# Nanobody mutations at a helical surface of the polcalcin Nic t 2

The binder covered a mostly helical surface of Nic t 2, a polcalcin from Nicotiana tabacum, where hydrophobic side chains lay among acidic residues and beside a short loop. All structures and effects described here were computed, and none was confirmed by experiment.

Target sequence: MAEADDPQDIADRERIFKRFDANGDGQISATELGETLQTLGSVTPEEVKYMMDEIDTNKDGFISFQEFIEFARANRGLIRDVAKIF

Starting binder, a 124-residue nanobody (VHH): EVQLVESGGGLVQPGGSLTLSCAASGFDFSRSGMAWYRQAPGKKRELVAGIILSVLQTYMDSVKGRFTISRDNAKNSVYLQMNSLRAEDTAVYYCATNERPIFKPLQEEGVDLWGQGTLVTVSS

Co-folded model of the target and the binder:
Amino acid sequence: MAEADDPQDIADRERIFKRFDANGDGQISATELGETLQTLGSVTPEEVKYMMDEIDTNKDGFISFQEFIEFARANRGLIRDVAKIF
Amino acid sequence: EVQLVESGGGLVQPGGSLTLSCAASGFDFSRSGMAWYRQAPGKKRELVAGIILSVLQTYMDSVKGRFTISRDNAKNSVYLQMNSLRAEDTAVYYCATNERPIFKPLQEEGVDLWGQGTLVTVSS
């Protein structure tokens, strides 16, 4: 069973998603993902594609908020560490 | 053949440093998530650090500020720099991966491939 989400984790996930969703349309494109990851360090277009492929489960070329939330729940430690940067 | 080979373990005094290396072969290293786990005698294996792509890293709380995970895709290698070592860091350290999904190695159940381990002993 999934544990109840910590309120701080919920707030952090929303903040991170909004940072990636630069145009505010409620989705993250590959371009938006790549541009934001570049602020964290050197990343290649191929690496961006790998990340899109893993998170974009319906394969529409965008990451929805729900897809991001599912990813964040599976990777709580990573997301908490990423939240310290944003 | 798909392999992970750890090295760099040994005996070190408290406060000392070690660098662990893990050489990977037989798969597309650049798209794999990589992790270091450790297991002390009588304890469960636990995630120490993980690295996804070249830019996303995570650490267990007790090692933050002391350990650094890094990778070199040209050498198909991942590293764990361990500084300010403490007796509680004594364990067998394992390199771990799952080629896809690249985030799965951050949970033990998601690991597809383990190395044989390298022993780190911190003792005066």

Numbering is sequential along each chain and follows no antibody scheme. Each mutant of the binder was made from the running best and compared with it.

## p.Thr58Tyr

The CDR2 mutation p.Thr58Tyr was predicted to be strongly deleterious. Thr58 had rested against target Leu78 and hydrogen-bonded to target Asp81 and the Gly77 backbone. The mutant could not be placed reliably, so its contacts were unknown, but tyrosine was probably too bulky to reproduce these short-range bonds.

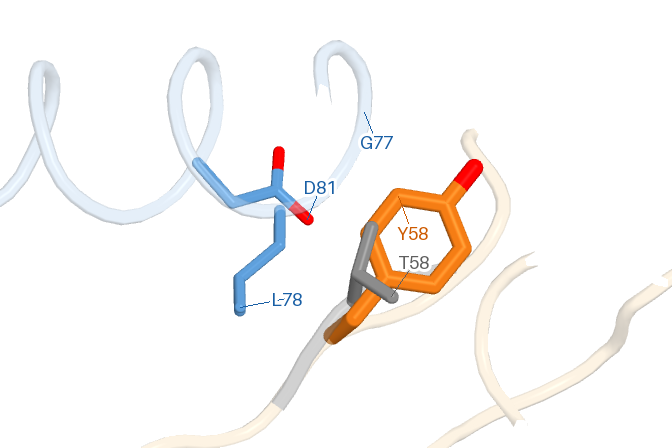
Close-up of p.Thr58Tyr with target Gly77, Leu78 and Asp81, showing the old side chain in gray, the new one in orange and target residues in blue. Dashes in these pictures mark polar contacts in a single prediction; only those that persist from model to model count as bonds in the text.

## p.Leu53Asn and p.Ser54Asn

Computed binding fell sharply with p.Leu53Asn and p.Ser54Asn together. In CDR2, Leu53 had lain against target Glu47 and Met51, whereas Ser54 had no consistent partner. No dependable arrangement emerged for the mutant. Losing a hydrophobic contact was a plausible cause, although the two mutations were not separated.

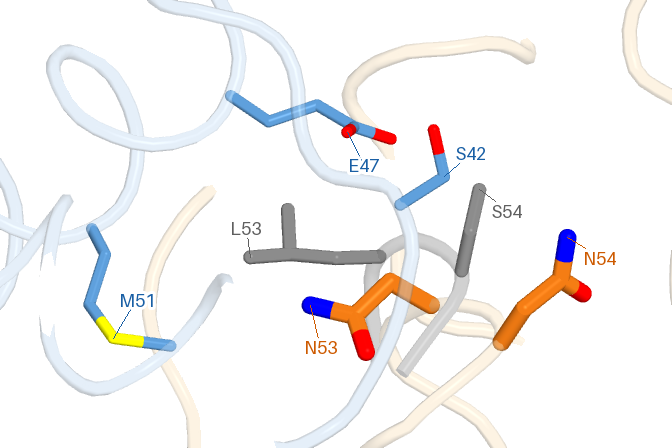
The p.Leu53Asn and p.Ser54Asn mutant laid onto the earlier design's pose, with target Ser42, Glu47 and Met51.

## p.Phe103Ile

In CDR3, p.Phe103Ile was predicted to diminish binding, and the starting design remained the running best. The phenyl ring had nestled among target Met51, Glu54, Phe71 and Leu78. A shorter, branched side chain may have filled that space poorly, but the mutant's placement was too uncertain to tell.

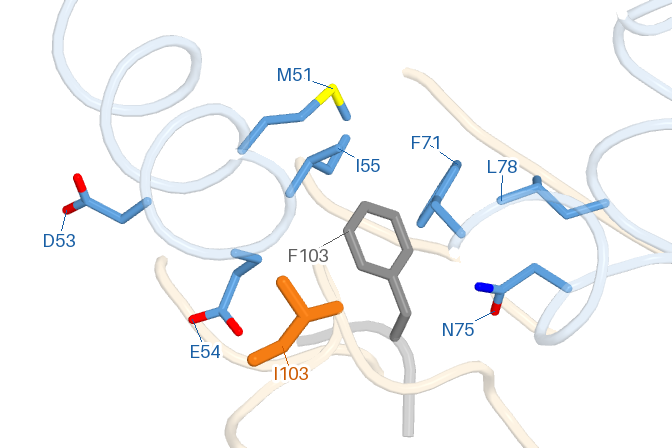
The p.Phe103Ile mutant overlaid on the earlier design's pose, with target residues including Met51, Glu54, Phe71 and Leu78.

## p.Pro101Gly

The CDR3 mutation p.Pro101Gly was predicted to be beneficial and was carried forward. Proline and glycine each only grazed target Glu54, but the backbone of binder Phe103 gained a hydrogen bond to that residue. Exchanging rigid proline for flexible glycine may have let the loop settle into a better shape for this bond.

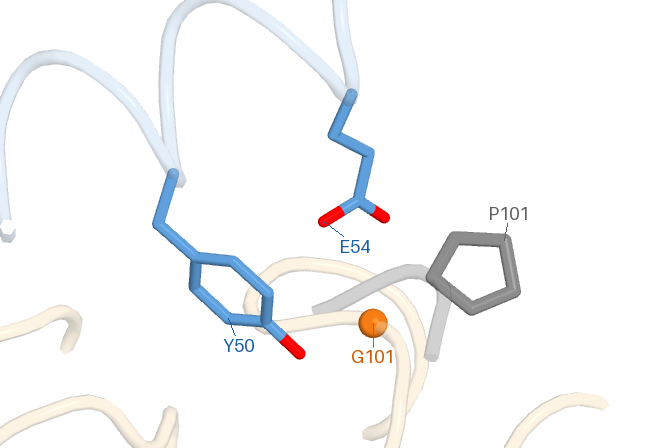
Close-up of p.Pro101Gly with target Tyr50 and Glu54.

## p.Ile102Leu

With p.Ile102Leu, computed binding went up, and the mutant became the running best. Ile102 in CDR3 had contacted target Tyr50 and Met51 while its backbone hydrogen-bonded to target Glu54. Leucine kept these interactions and also leaned on Glu54. The two residues are isomers, so the gain probably reflected shape, with leucine branching farther from the backbone.

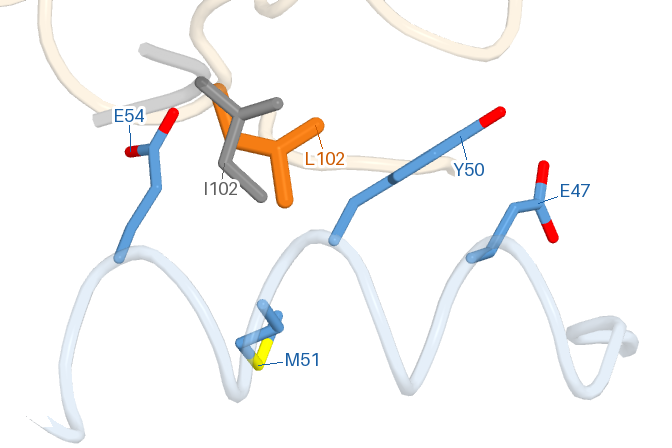
The p.Ile102Leu site with target Glu47, Tyr50, Met51 and Glu54.

## p.Ser30Arg and p.Gln57His

Together, p.Ser30Arg and p.Gln57His were predicted to boost binding, and both joined the running best. Ser30 in CDR1 had only brushed target Tyr50, whereas arginine formed a salt bridge with target Glu47. Binder position 57, in CDR2, stayed in marginal contact with target Leu78 and Asp81. The new charge pair offered a possible explanation, but this mutant could not apportion the gain between the mutations.

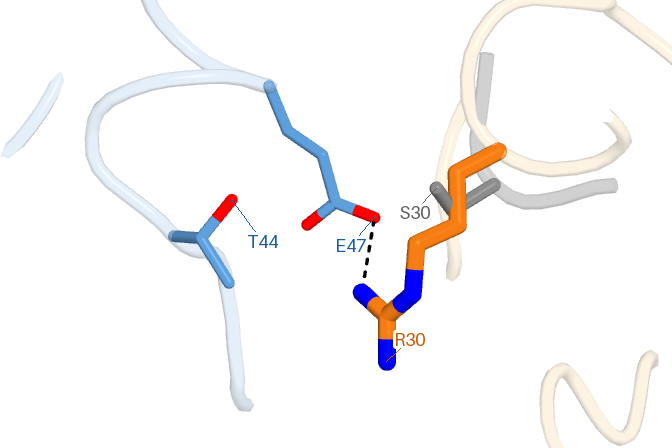
Close-up of p.Ser30Arg with target Thr44 and Glu47.

## p.Leu106Val

The p.Leu106Val mutant was less likely to bind, by the model, and was set aside. Leu106 in CDR3 had reached target Leu78, but the shorter valine merely skimmed target Asn75. Binder Gln107 also traded its hydrogen bond to the target Ala74 backbone for one to Asn75. This exchange apparently did not offset the lost hydrophobic contact.

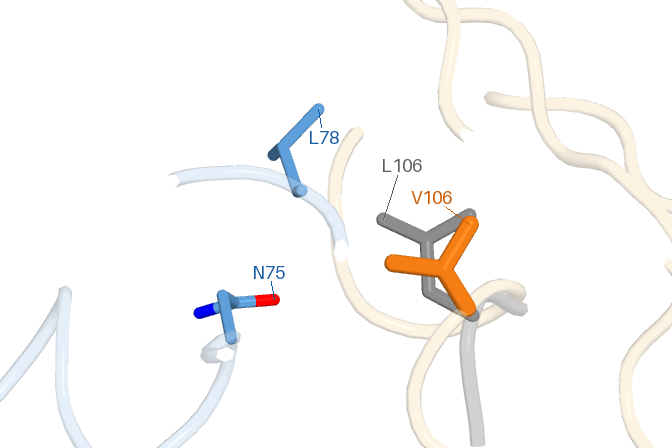
The p.Leu106Val site with target Asn75 and Leu78.

## p.Gln107Trp

The mutation p.Gln107Trp was predicted to be neutral and was not retained. Like glutamine, tryptophan at this CDR3 position hydrogen-bonded to the backbone of target Ala74, and it also lay against that residue. The added contact brought no evident advantage, suggesting that extra bulk had little to offer here.

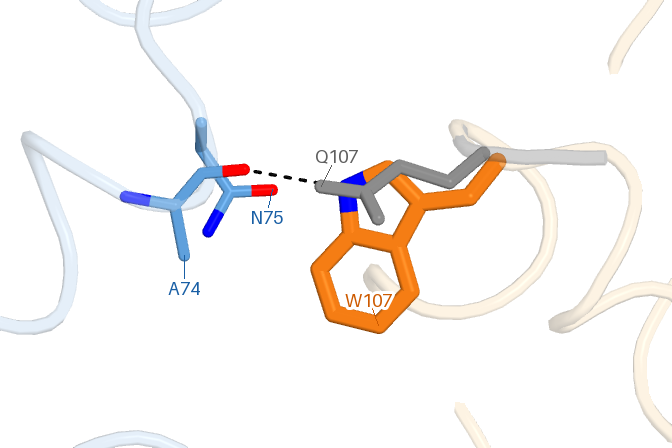
Close-up of p.Gln107Trp with target Ala74 and Asn75.

## p.Arg30Glu

Computed binding went down with p.Arg30Glu, so arginine stayed. The salt bridge to target Glu47 disappeared, and the new glutamate made only glancing contact with that acid. This was consistent with a preference for positive charge, although reversing a charge does not measure what arginine had added over serine.

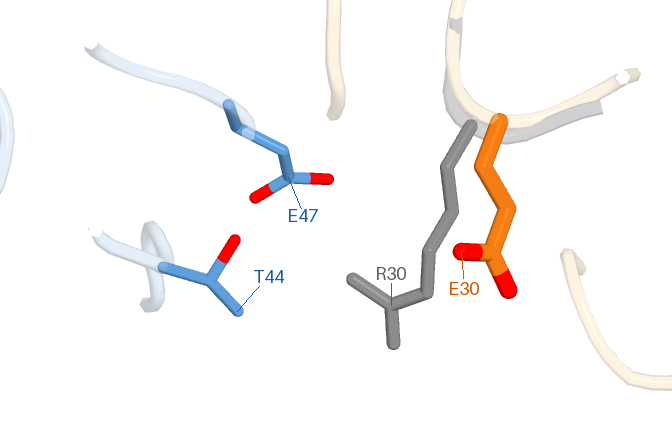
The p.Arg30Glu site with target Thr44 and Glu47.

## p.Phe103Leu

The mutation p.Phe103Leu was predicted to diminish binding greatly and was discarded. In the running best, Phe103 contacted target Met51, Glu54, Ile55, Phe71 and Leu78. Leucine kept the backbone hydrogen bond to Glu54 but reached only Glu54 and Phe71. Binder Leu56 and Thr58 also lost their packing against target Val82 and Asp81, respectively, suggesting that an underfilled pocket unsettled CDR2 as well.

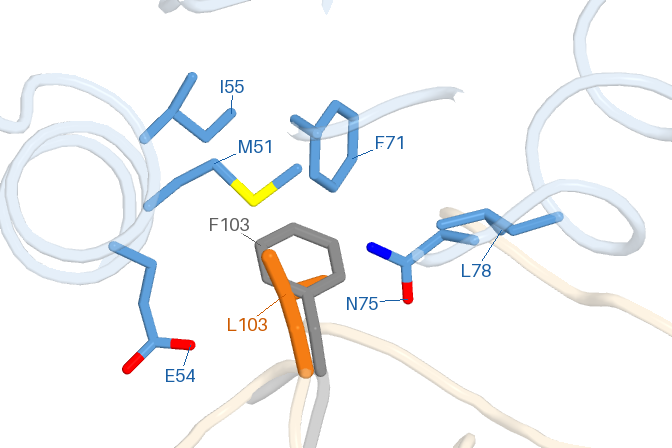
Close-up of p.Phe103Leu with target Met51, Glu54, Ile55, Phe71, Asn75 and Leu78.

## p.Arg31Glu

In CDR1, p.Arg31Glu was predicted to be deleterious, leaving the running best unchanged. Arg31 had rested on target Tyr50. Glutamate kept that contact and added a hydrogen bond to it, but sat close to the like-charged target Glu46, and binder Arg30 lost its salt bridge to target Glu47. The electrostatic cost presumably outweighed the new bond.

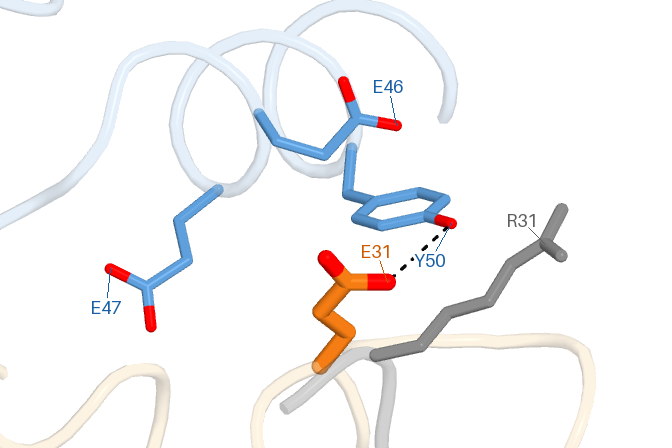
The p.Arg31Glu site with target Glu46, Glu47 and Tyr50.

## p.His57Met

Computed binding was about the same with p.His57Met, and histidine was kept. Both residues made only faint contact with target Leu78 and Asp81. Such indifference to quite different side chains suggested that this CDR2 position contributed little directly.

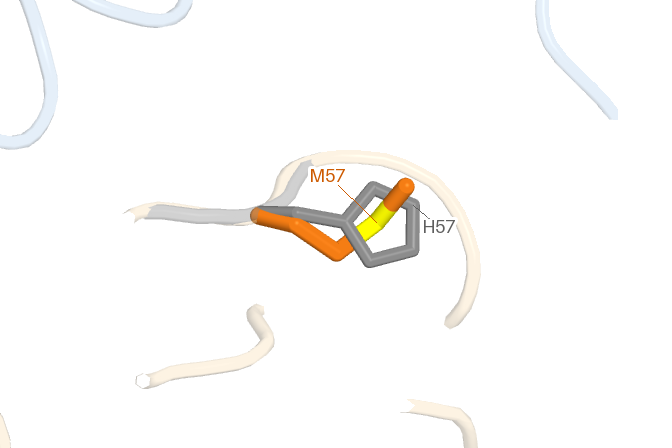
Close-up of p.His57Met, with no target residue near enough to be drawn.

## p.Gly101Arg and p.Leu106Trp

Combining p.Gly101Arg and p.Leu106Trp made the nanobody far less likely to bind, by the model, and neither was kept. Gly101 had grazed target Glu54, and Leu106 had lain against target Leu78. The mutant yielded no trustworthy complex. Arginine may have restricted the CDR3 backbone, or tryptophan may have crowded the target, but their effects could not be distinguished.

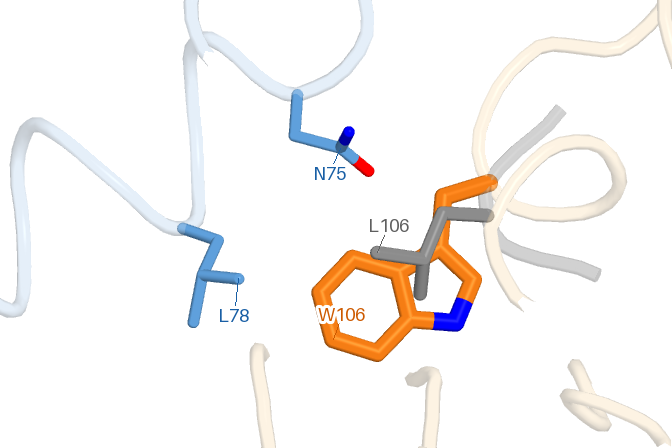
Close-up of p.Leu106Trp with target Asn75 and Leu78.

## p.Gly101His and p.Leu102Asn

The pair p.Gly101His and p.Leu102Asn lowered computed binding and was not carried forward. Histidine pressed against target Glu54, which glycine had scarcely reached. Asparagine kept leucine's packing and backbone bond to Glu54 and added a side-chain hydrogen bond, but gave up target Tyr50 and Met51. Closer engagement of the acid seemed a poor substitute for hydrophobic contact, though either mutation could have contributed.

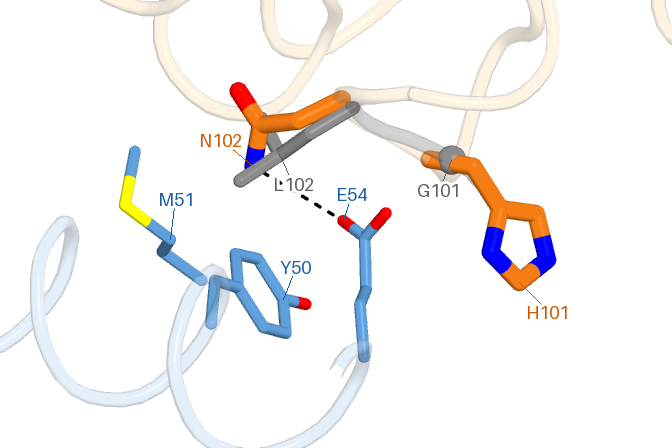
The p.Leu102Asn and p.Gly101His sites with target Tyr50, Met51 and Glu54.

## p.Arg100Lys

Introducing p.Arg100Lys left predicted binding essentially unchanged, and the running best kept arginine. Neither residue at this CDR3 position did more than brush target Glu54. The exchange preserved the positive charge and had no salt bridge to disturb, which probably explained the tolerance.

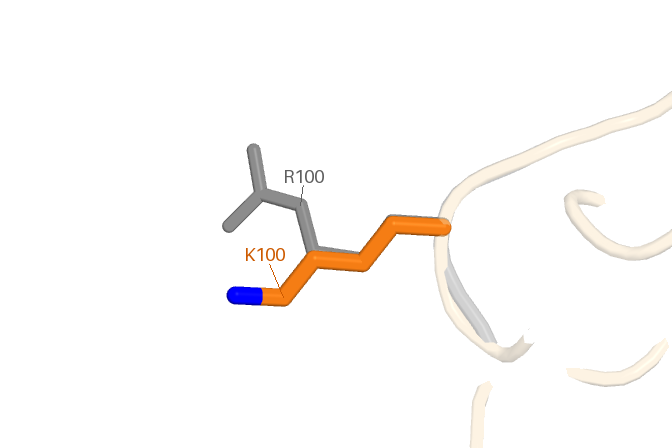
Close-up of p.Arg100Lys, with no target residue close enough to appear.

## p.Phe103Tyr

With p.Phe103Tyr, computed binding dropped steeply, so phenylalanine was retained. Tyrosine still met target Glu54 and Phe71, touched Asn75 and hydrogen-bonded to the Glu54 backbone, but lost phenylalanine's contacts with target Met51, Ile55 and Leu78. Binder Leu53 and Leu56 also parted from target Met51 and Val82, respectively. The added hydroxyl may have been hard to bury, displacing the ring from its hydrophobic seat.

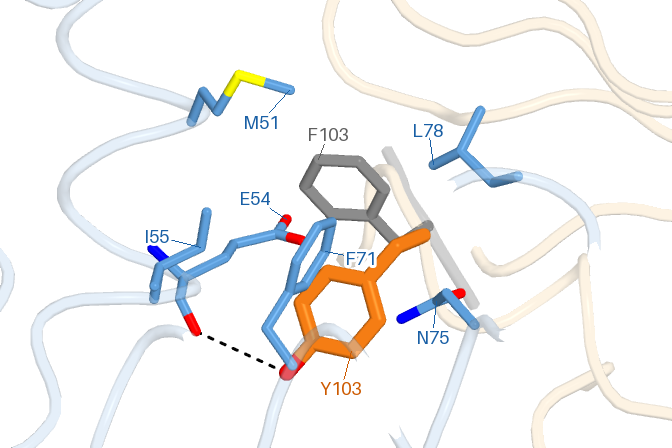
The p.Phe103Tyr site with target Met51, Glu54, Ile55, Phe71, Asn75 and Leu78.

## p.Leu102His

The mutation p.Leu102His was predicted to be highly deleterious and was rejected. Histidine preserved the contact with target Tyr50 and the backbone hydrogen bond to target Glu54, but not leucine's packing against Met51 and Glu54. Binder Leu56 lost target Val82, while binder Arg31 gained a salt bridge to target Glu46. A flat, polar ring apparently fitted this site too poorly for the new charge pair to compensate.

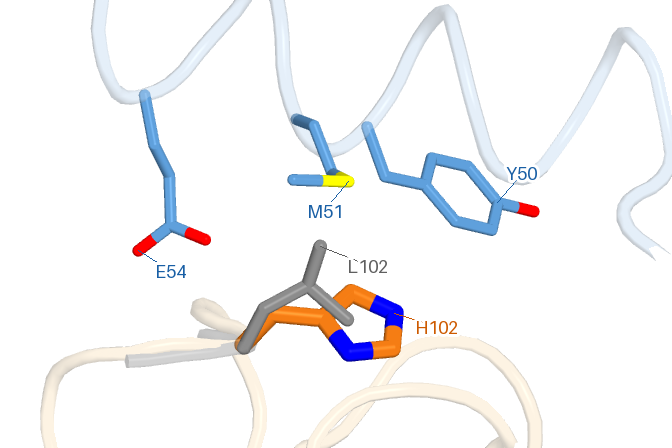
Close-up of p.Leu102His with target Tyr50, Met51 and Glu54.

## The design with p.Ser30Arg, p.Gln57His, p.Pro101Gly and p.Ile102Leu

The best design overall carried these four mutations. By the model, it was far more likely to bind than the starting nanobody, and its interface was predicted with moderate confidence.

Final sequence: EVQLVESGGGLVQPGGSLTLSCAASGFDFRRSGMAWYRQAPGKKRELVAGIILSVLHTYMDSVKGRFTISRDNAKNSVYLQMNSLRAEDTAVYYCATNERGLFKPLQEEGVDLWGQGTLVTVSS

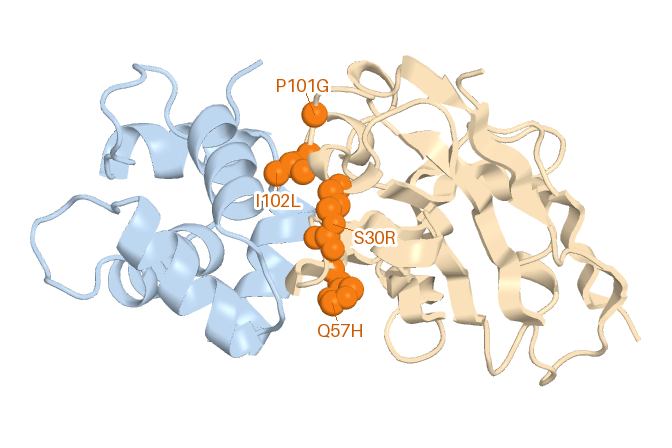
The whole final complex, with the target in pale blue, the binder in pale orange and the side chains that differ from the start as orange spheres.

## What the predictions favored on this surface

The predictions favored closely fitting hydrophobic side chains in CDR3. Binder Phe103 spanned target Met51, Ile55, Phe71 and Leu78, and neither smaller aliphatic residues nor tyrosine could replace it. Leucine was preferred at binder position 102, against target Tyr50 and Met51, and at position 106, where it reached target Leu78. Glycine was preferred at binder position 101, probably because it helped the adjoining backbone bond to target Glu54.

In CDR2, the small, hydrogen-bonding Thr58 suited target Gly77, Leu78 and Asp81 much better than tyrosine did. Binder Leu53 contacted target Glu47 and Met51, but was changed only within a pair. Binder Ile52, Val55 and Leu56 added hydrophobic contact, while the binder's Tyr59 backbone and framework Lys64 engaged target Asp81, although none of these was varied. In CDR1, arginine was favored over glutamate at positions 30 and 31, near target Glu46, Glu47 and Tyr50. Binder positions 57, 100 and 107 each tolerated a single replacement without predicted gain.

The predictions argued against acidic residues at binder positions 30 and 31, bulk at 58, polar groups at 102 and 103, and shorter side chains at 103 and 106. Where hydrophobic contact was lost, new hydrogen bonds or salt bridges did not restore computed binding.